# Nanobody design against a Nostoc tetratricopeptide repeat protein

Target, a tetratricopeptide repeat protein from Nostoc: MAIRLTDTPKVPTLTAEDFFNQGLDKQKKGDLQGAITAYTEAIRLNPNFAPAYYNRGVVRTELGDKKGAITDLQQAADIFKQQGKIEDYQKALEIINQLQK

Starting nanobody (VHH), numbered sequentially rather than by an antibody scheme: EVQLVESGGGLVQTGGSLRLSCTASGSISSFLNMGWYRQVPGTQYELVAGIIVASYKIYEDSVKGRFTISRDNAKNTLYLQMNSLKPEDTGMYYCAGLDLRLFKTSWGQGTQVTVSS

The predicted pose of the binder on its target:
């Protein structure tokens, strides 16, 4: 069997969306710290991925890290606004307001 | 407490279509990160499609181009349009969403989708 030297097995590459989906699954199962880790990796791969900041903020809220949550939610809001996603922007602001009460 | 109820599952042949509905007992706009999950017996749940925050849509790779998630706030309903169905899509499909006021995820009881050869 002749195999070219450049023929290698395809290695799966995880995307920002893949890590985000892992975060959602971990959050569903109650693994909140694992969810934060996964959302953080999604952000590293795509720093403009506003939903990852948003969900990390929500999980930080569940953990009692109000300051960290507000920071993440504000970053998500800024990105949504920049992208013209006004409904998402407004929802993020609503949660920030709720946390500050 | 707002409840989620799925409907629209059934038996369909390969290549067929189904539309799943998930109706909320209260306002669906109070839910964030709504989505459809599926489970083949003996496996973990997997996210099939989701609407994150208000409008950001995500899809599992194997359903991209075939499935479409949508939400109708006036009808308090989340939809999953499933086209070009394959036997691998067989499973129990669940609707879920994060209830903003409780910061907890609500789940429906599921609707069965069976795709025959």

All structures and effects on binding described here were predicted by computer, not measured.

## 1. Candidate L32I and V53A

Combining L32I in CDR1 with V53A in CDR2 increased predicted affinity. Leu32 had rested against the target's Tyr54, Lys91 and Ile95, and Ile32 exchanged Tyr54 for Val58. The smaller Ala53 kept valine's contacts with target Tyr54, Phe80 and Asp88 but no longer reached Lys91. Binder Phe103 also picked up target Gln98. The pair may have fitted the helical surface more comfortably, though neither mutation could be credited alone. This became the working design.

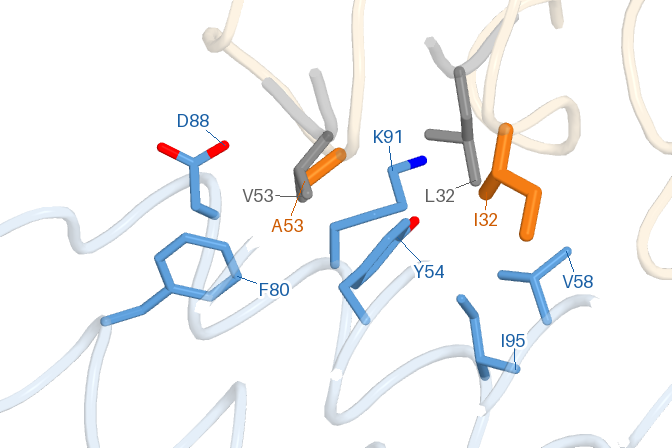
L32I and V53A beside target Tyr54, Val58, Phe80, Asp88, Lys91 and Ile95, with old side chains gray, new ones orange and target residues blue. Only one of the repeated predictions is pictured each time, with dashes for its possible hydrogen bonds; the discussion ignores those that don't recur across predictions.

## 2. Candidate L100I

L100I, in CDR3, was predicted to be helpful and was carried forward. Both leucine and isoleucine lay against the target's Glu94 and Ile95, so the contacts did not explain the gain. Isoleucine branches closer to the backbone and may have presented its nonpolar surface better.

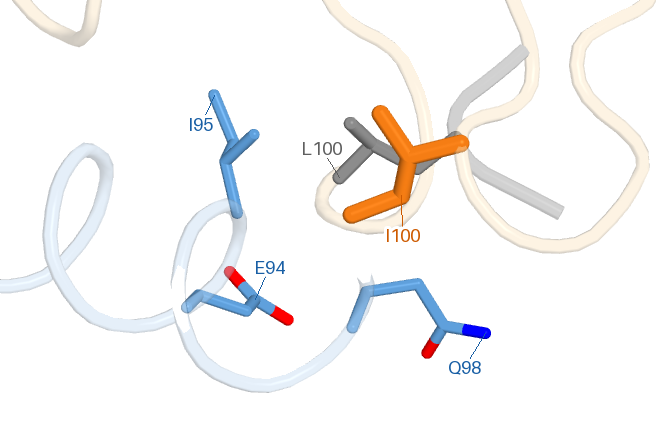
L100I with target Glu94, Ile95 and Gln98.

## 3. Candidate S29D

The CDR1 mutation S29D left predicted affinity essentially unchanged. Ser29 and Asp29 made the same backbone hydrogen bond to the target's Lys91, and the added carboxylate formed no salt bridge. A bond through the backbone can survive a side-chain swap, which may be why this one was harmless. The working design kept serine.

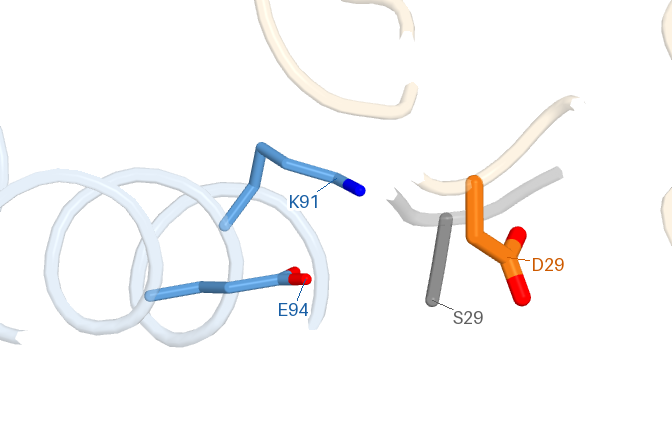
S29D near target Lys91 and Glu94.

## 4. Candidate N33V and A54R

With N33V in CDR1 and A54R in CDR2, predicted affinity decreased sharply. Asn33 had only grazed the target's Asn55, whereas Ala54 had sat against target Glu87 and Asp88, with a backbone hydrogen bond to the latter. No reliable binding arrangement emerged, so the new contacts were unknown. Arginine may have been too large despite its complementary charge, but the mutations were not separated. Both were dropped.

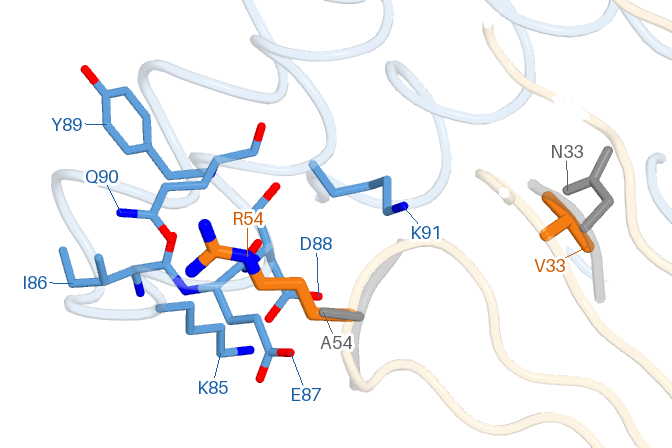
The A54R and N33V variant overlaid on the earlier design's pose, with target residues Lys85 to Lys91.

## 5. Candidate S29V and A53G

S29V together with A53G was predicted to be very harmful and was discarded. In the working design, Ser29 bonded to target Lys91 through the backbone, and Ala53 nestled among target Tyr54, Phe80 and Asp88. The candidate could not be placed on the target with confidence. Glycine would remove the contacting methyl group and loosen CDR2, although valine in CDR1 could also have contributed.

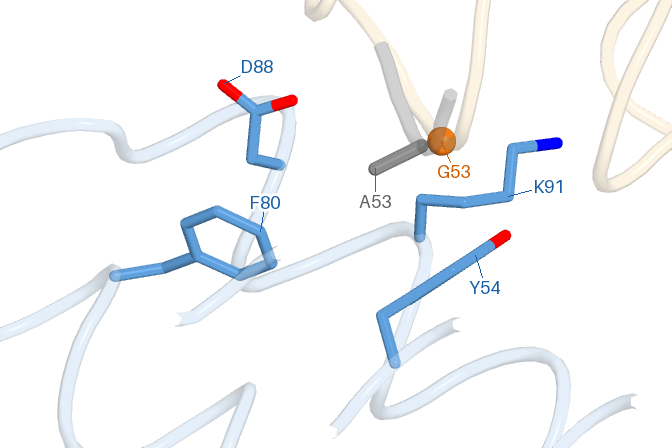
A53G in the variant overlaid on the earlier design's pose, with target Tyr54, Phe80, Asp88 and Lys91.

## 6. Candidate N33V and I52Y

Pairing N33V with the CDR2 mutation I52Y caused a large decrease in predicted affinity, and neither was kept. Ile52 had covered the target's Phe20, Pro51 and Tyr54, but Tyr52 lost Phe20, while Val33 only brushed target Tyr54 and Asn55. The nanobody shifted: its Ile100 reached target Leu99, but its Ala53 left target Tyr54 and its Tyr56 left the target's loop residue Phe49. The aromatic ring may have been a poor fit for a patch that suited isoleucine.

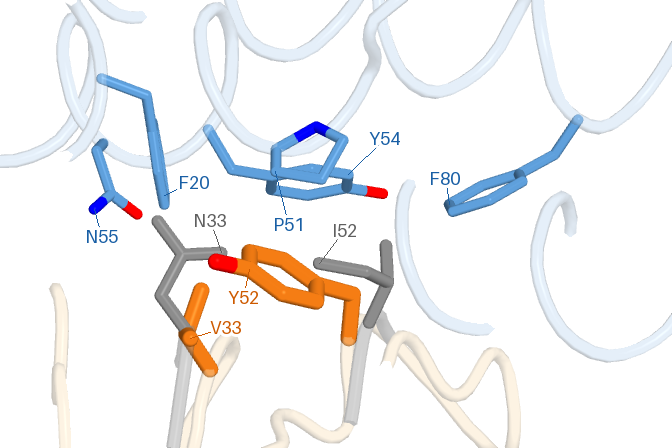
I52Y and N33V with target Phe20, Pro51, Tyr54, Asn55 and Phe80, with the old binder overlaid on the new pose.

## 7. Candidate S29D and D99I

Predicted affinity increased greatly when S29D was combined with D99I in CDR3, and this became the working design. Asp29 retained the backbone bond to target Lys91, and neither Asp99 nor Ile99 touched the target consistently. New backbone hydrogen bonds appeared from binder Phe31 to target Lys91 and from binder Ile32 to target Tyr54, although framework Arg71 came near the like-charged Lys91.

Because S29D alone had been neutral, the gain pointed to D99I, by itself or in concert with Asp29. Its effect was probably indirect, perhaps through better packing between the nanobody's loops.

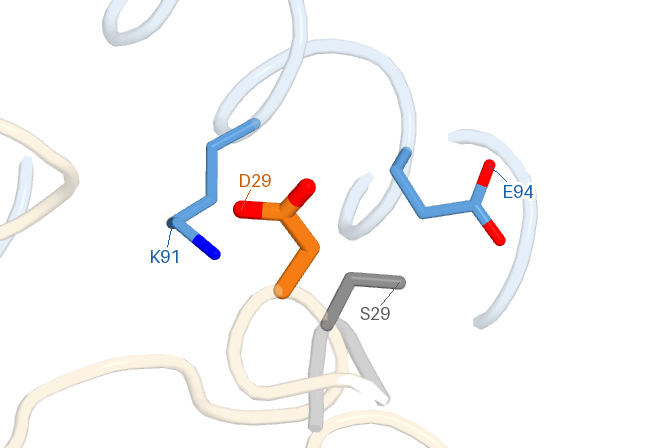
S29D alongside target Lys91 and Glu94.

## 8. Candidate A54K

On its own, A54K was predicted to be severely harmful. Ala54 had fitted closely against the target's Glu87 and Asp88, bonding to Asp88 through the backbone, while the lysine variant yielded no dependable model of the complex. As in the candidate containing Arg54, a positive charge beside these acids brought no benefit, which suggested too little room for a long side chain. Alanine stayed.

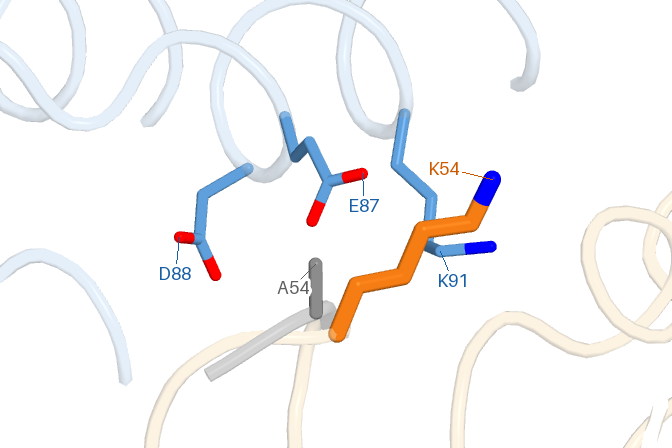
The A54K variant overlaid on the earlier design's pose, with target Glu87, Asp88 and Lys91.

## 9. Candidate I32V

I32V decreased predicted affinity and was not adopted. Valine preserved the backbone bond to target Tyr54 and the contacts with target Val58 and Ile95, but no longer leaned on Tyr54. Binder Ile100 gained target Thr61, binder Phe103 traded target Leu99 for Glu62, and binder Ile52 lost target Pro51. With one carbon fewer, valine probably filled the nonpolar space between the target's helices less completely.

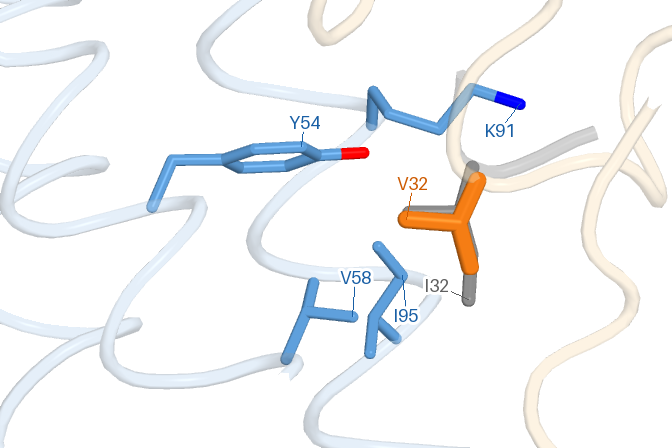
I32V among target Tyr54, Val58, Lys91 and Ile95.

## 10. Candidate A54V and S55E

A steep decrease in predicted affinity followed the adjacent CDR2 mutations A54V and S55E. Both positions kept their backbone bonds to target Asp88, but Val54 lay against target Glu87 and Lys91 instead of Glu87 and Asp88. Glu55 lost the serine hydroxyl's bond to Asp88 and brought negative charge close to both acids. Binder Ile32 also lost its bond to target Tyr54, and framework Tyr45 its bond to target Lys28. Repulsion and added bulk were both plausible causes, and the pair was set aside.

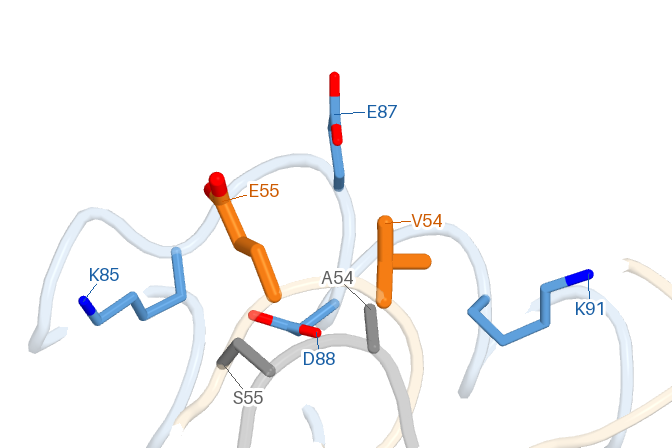
A54V and S55E with target Lys85, Glu87, Asp88 and Lys91.

## 11. Candidate I52Y and F103S

I52Y, this time with F103S in CDR3, was predicted to be strongly harmful. Tyr52 again failed to keep target Phe20. Phe103 had spread across the target's Thr61, Ile95 and Leu99, whereas the small, polar Ser103 met only Glu62. The nanobody shifted and made some new contacts, but lost the backbone bonds from its Asp29, Phe31 and Ile32. Poorer nonpolar packing at either mutated site could have been responsible. The working design was unchanged.

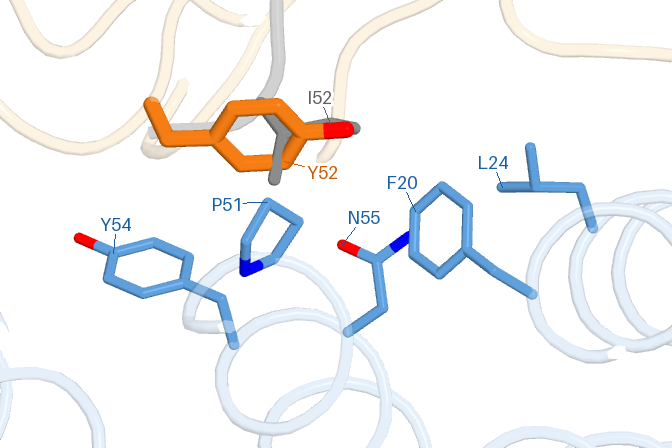
I52Y with target Phe20, Leu24, Pro51, Tyr54 and Asn55.

## 12. Candidate I28L and I58V

Together, I28L in CDR1 and I58V in CDR2 increased predicted affinity, and both entered the working design. Leu28, like Ile28, had only a marginal contact with target Lys91. Ile58 had touched target Leu24, and the shorter Val58 touched both Leu24 and Phe20. Closer seating on this hydrophobic patch was a possible explanation, but a contribution from Leu28 could not be excluded.

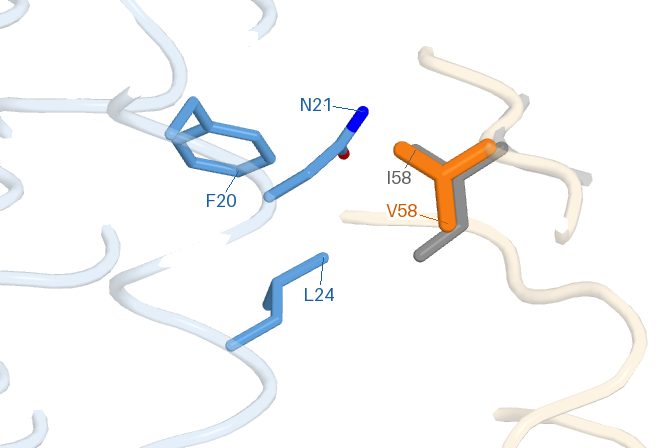
I58V beside target Phe20, Asn21 and Leu24.

## 13. Candidate F31D

Predicted affinity decreased substantially with F31D in CDR1, so phenylalanine was retained. Asp31 kept the backbone bond to target Lys91 and even added a salt bridge to it. Elsewhere, framework Tyr37 met target Lys28 and binder Ile100 lost target Glu94. These changes hardly accounted for so large a drop. The aromatic ring may have supported the shape of CDR1, a role that a salt bridge could not replace.

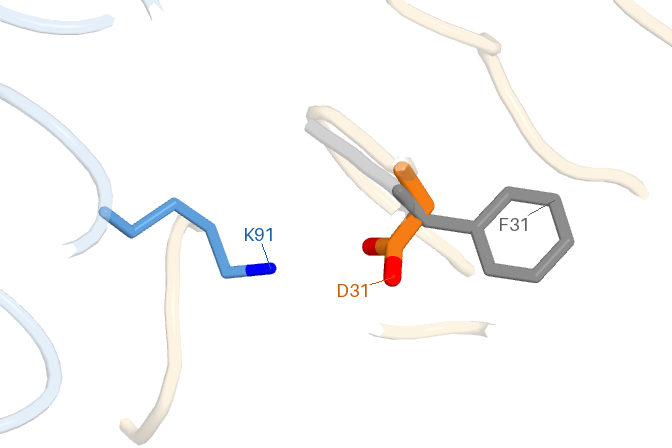
F31D next to target Lys91.

## 14. Candidate S55D and R101S

S55D with the CDR3 mutation R101S was predicted to be highly harmful and was not kept. Asp55 held the backbone bond to target Asp88 but, lacking serine's hydroxyl donor, lost the side-chain bond. Arg101 and Ser101 both merely skimmed target Gln98. Binder Phe31 and Ile32 also lost their backbone bonds to target Lys91 and Tyr54, respectively. The resemblance to the candidate containing Glu55 suggested that an acid here was unfavorable, though neither candidate isolated it.

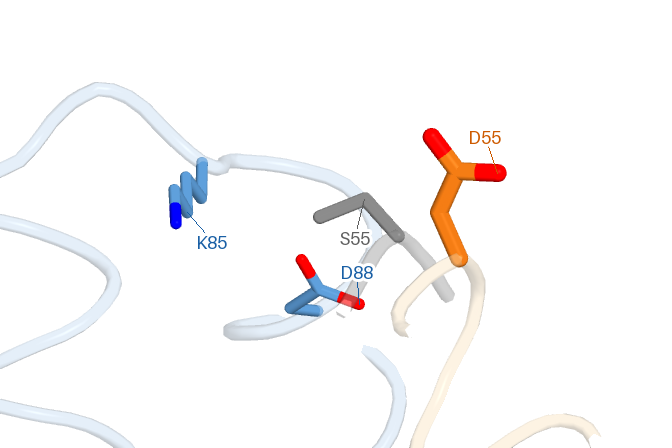
S55D with target Lys85 and Asp88.

## 15. Candidate A54I and S55K

Introducing A54I and S55K led to a major decrease in predicted affinity. The nanobody adopted a different pose, with Ile54 against target Lys91 and Ile95 instead of Glu87 and Asp88. Lys55 touched target Tyr54 and formed a salt bridge with Asp88, but the hydrogen bonds that Ala54 and Ser55 had made to Asp88 were gone. The larger side chains probably kept this part of CDR2 from sitting close to the target. Both were dropped.

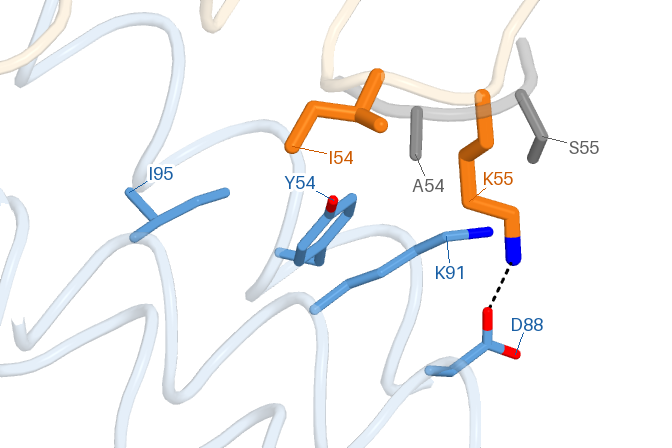
A54I and S55K with target Tyr54, Asp88, Lys91 and Ile95, with the old binder overlaid on the new pose.

## 16. Candidate I32P

I32P decreased predicted affinity heavily, and isoleucine stayed. Pro32 maintained the backbone bond to target Tyr54 and still touched Tyr54 and Ile95, but missed target Val58. Binder Ile100 also came away from target Glu94, Ile95 and Gln98. Like valine, proline probably left this site underfilled, and its rigid ring may also have disturbed the neighboring loops.

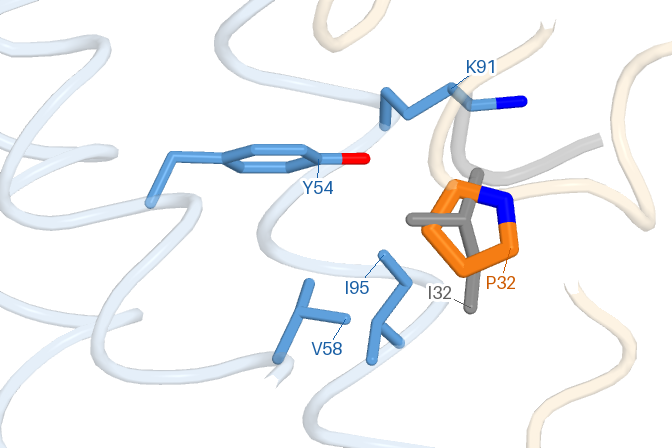
I32P among target Tyr54, Val58, Lys91 and Ile95.

## 17. Candidate I52L and A53G

The combination of I52L and A53G was predicted to do considerable harm and was discarded. Leu52 retained target Phe20 but lost Pro51 and Tyr54. Gly53 gave up alanine's close fit with target Tyr54, Phe80 and Asp88, leaving only faint contacts. Hydrogen bonds from binder Asn33 to target Asn55 and from binder Tyr45 to target Lys28 also disappeared. Both mutations reduced packing around the target's Tyr54, so either could have caused the loss.

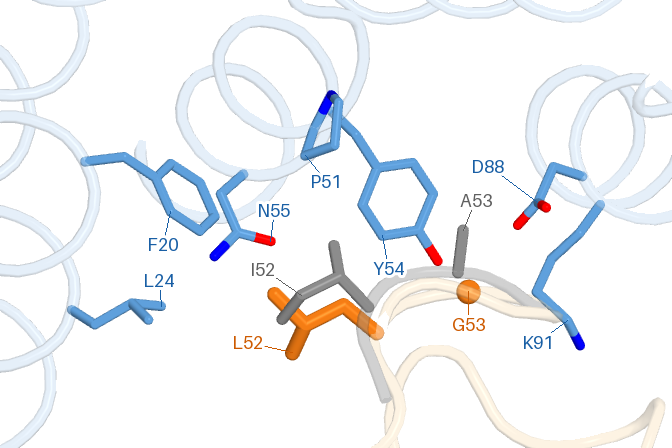
I52L and A53G with target Phe20, Leu24, Pro51, Tyr54, Asn55, Asp88 and Lys91.

## 18. Candidate A53I

With A53I, predicted affinity decreased dramatically, and the working design kept alanine. Ile53 preserved the contacts with target Tyr54, Phe80 and Asp88 and added Lys91, as the original valine had. However, binder Ile32 lost its bond to target Tyr54 and its contact with target Val58, and binder Asn33 switched its hydrogen bond from target Asn55 to Tyr54. Binder Asp29 also approached the like-charged target Glu87. The extra bulk seemed to displace CDR1.

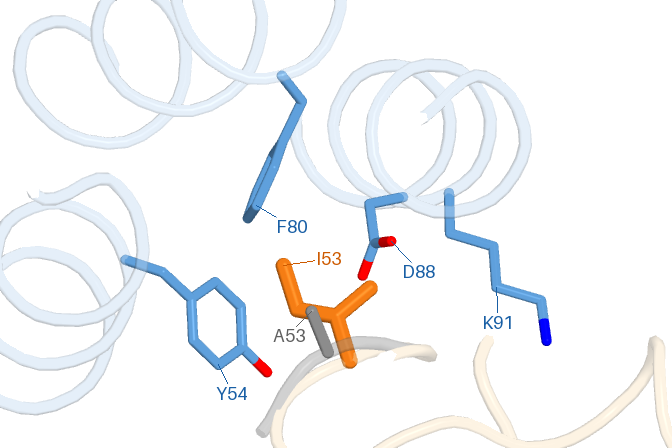
A53I with target Tyr54, Phe80, Asp88 and Lys91.

## Final design

Candidate 12 was the best overall, carrying I28L, S29D, L32I, V53A, I58V, D99I and L100I. Its interface was modelled with confidence, and its predicted affinity was far above that of the starting nanobody.

Final sequence: EVQLVESGGGLVQTGGSLRLSCTASGSLDSFINMGWYRQVPGTQYELVAGIIAASYKVYEDSVKGRFTISRDNAKNTLYLQMNSLKPEDTGMYYCAGLIIRLFKTSWGQGTQVTVSS

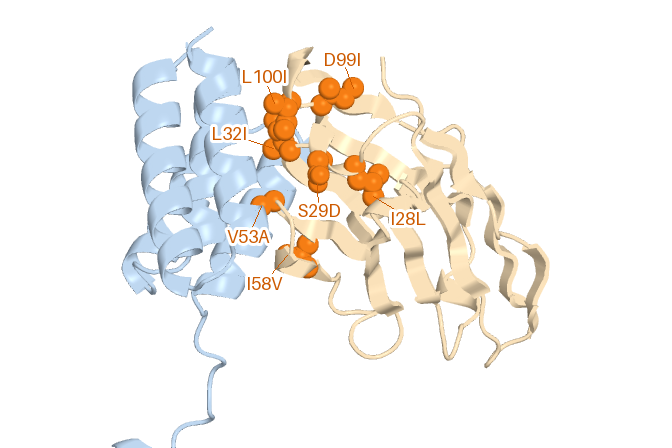
The final complex, with the target pale blue, the binder pale orange and side chains that differ from the start shown as orange spheres.

## What the predictions favored

The predictions favored closely fitted nonpolar side chains on the target's helices. Binder Ile32 spanned target Tyr54, Val58 and Ile95, binder Ile52 covered Phe20, Pro51 and Tyr54, and binder Val58 met Phe20 and Leu24. In CDR3, Ile100 outperformed leucine against target Glu94 and Ile95, while Phe103 covered target Thr61 and Leu99.

Around the target's Asp88, they favored small binder residues: Ala53 for packing, Ala54 for a close backbone approach and Ser55 as a hydrogen-bond donor. CDR1 contributed backbone bonds to target Lys91 and Tyr54. Binder Phe31 and Ile99 appeared to help indirectly, the latter tested only alongside Asp29.

The clearest things to avoid in the binder were valine or proline at 32, aspartate at 31, isoleucine at 53 and lysine at 54. Tyrosine or leucine at 52, glycine at 53, other large residues at 54 and charges at 55 were also disfavored, though only in combinations. New salt bridges did not rescue the candidates that formed them, suggesting that shape and backbone hydrogen bonds mattered more to predicted affinity than added opposite charges.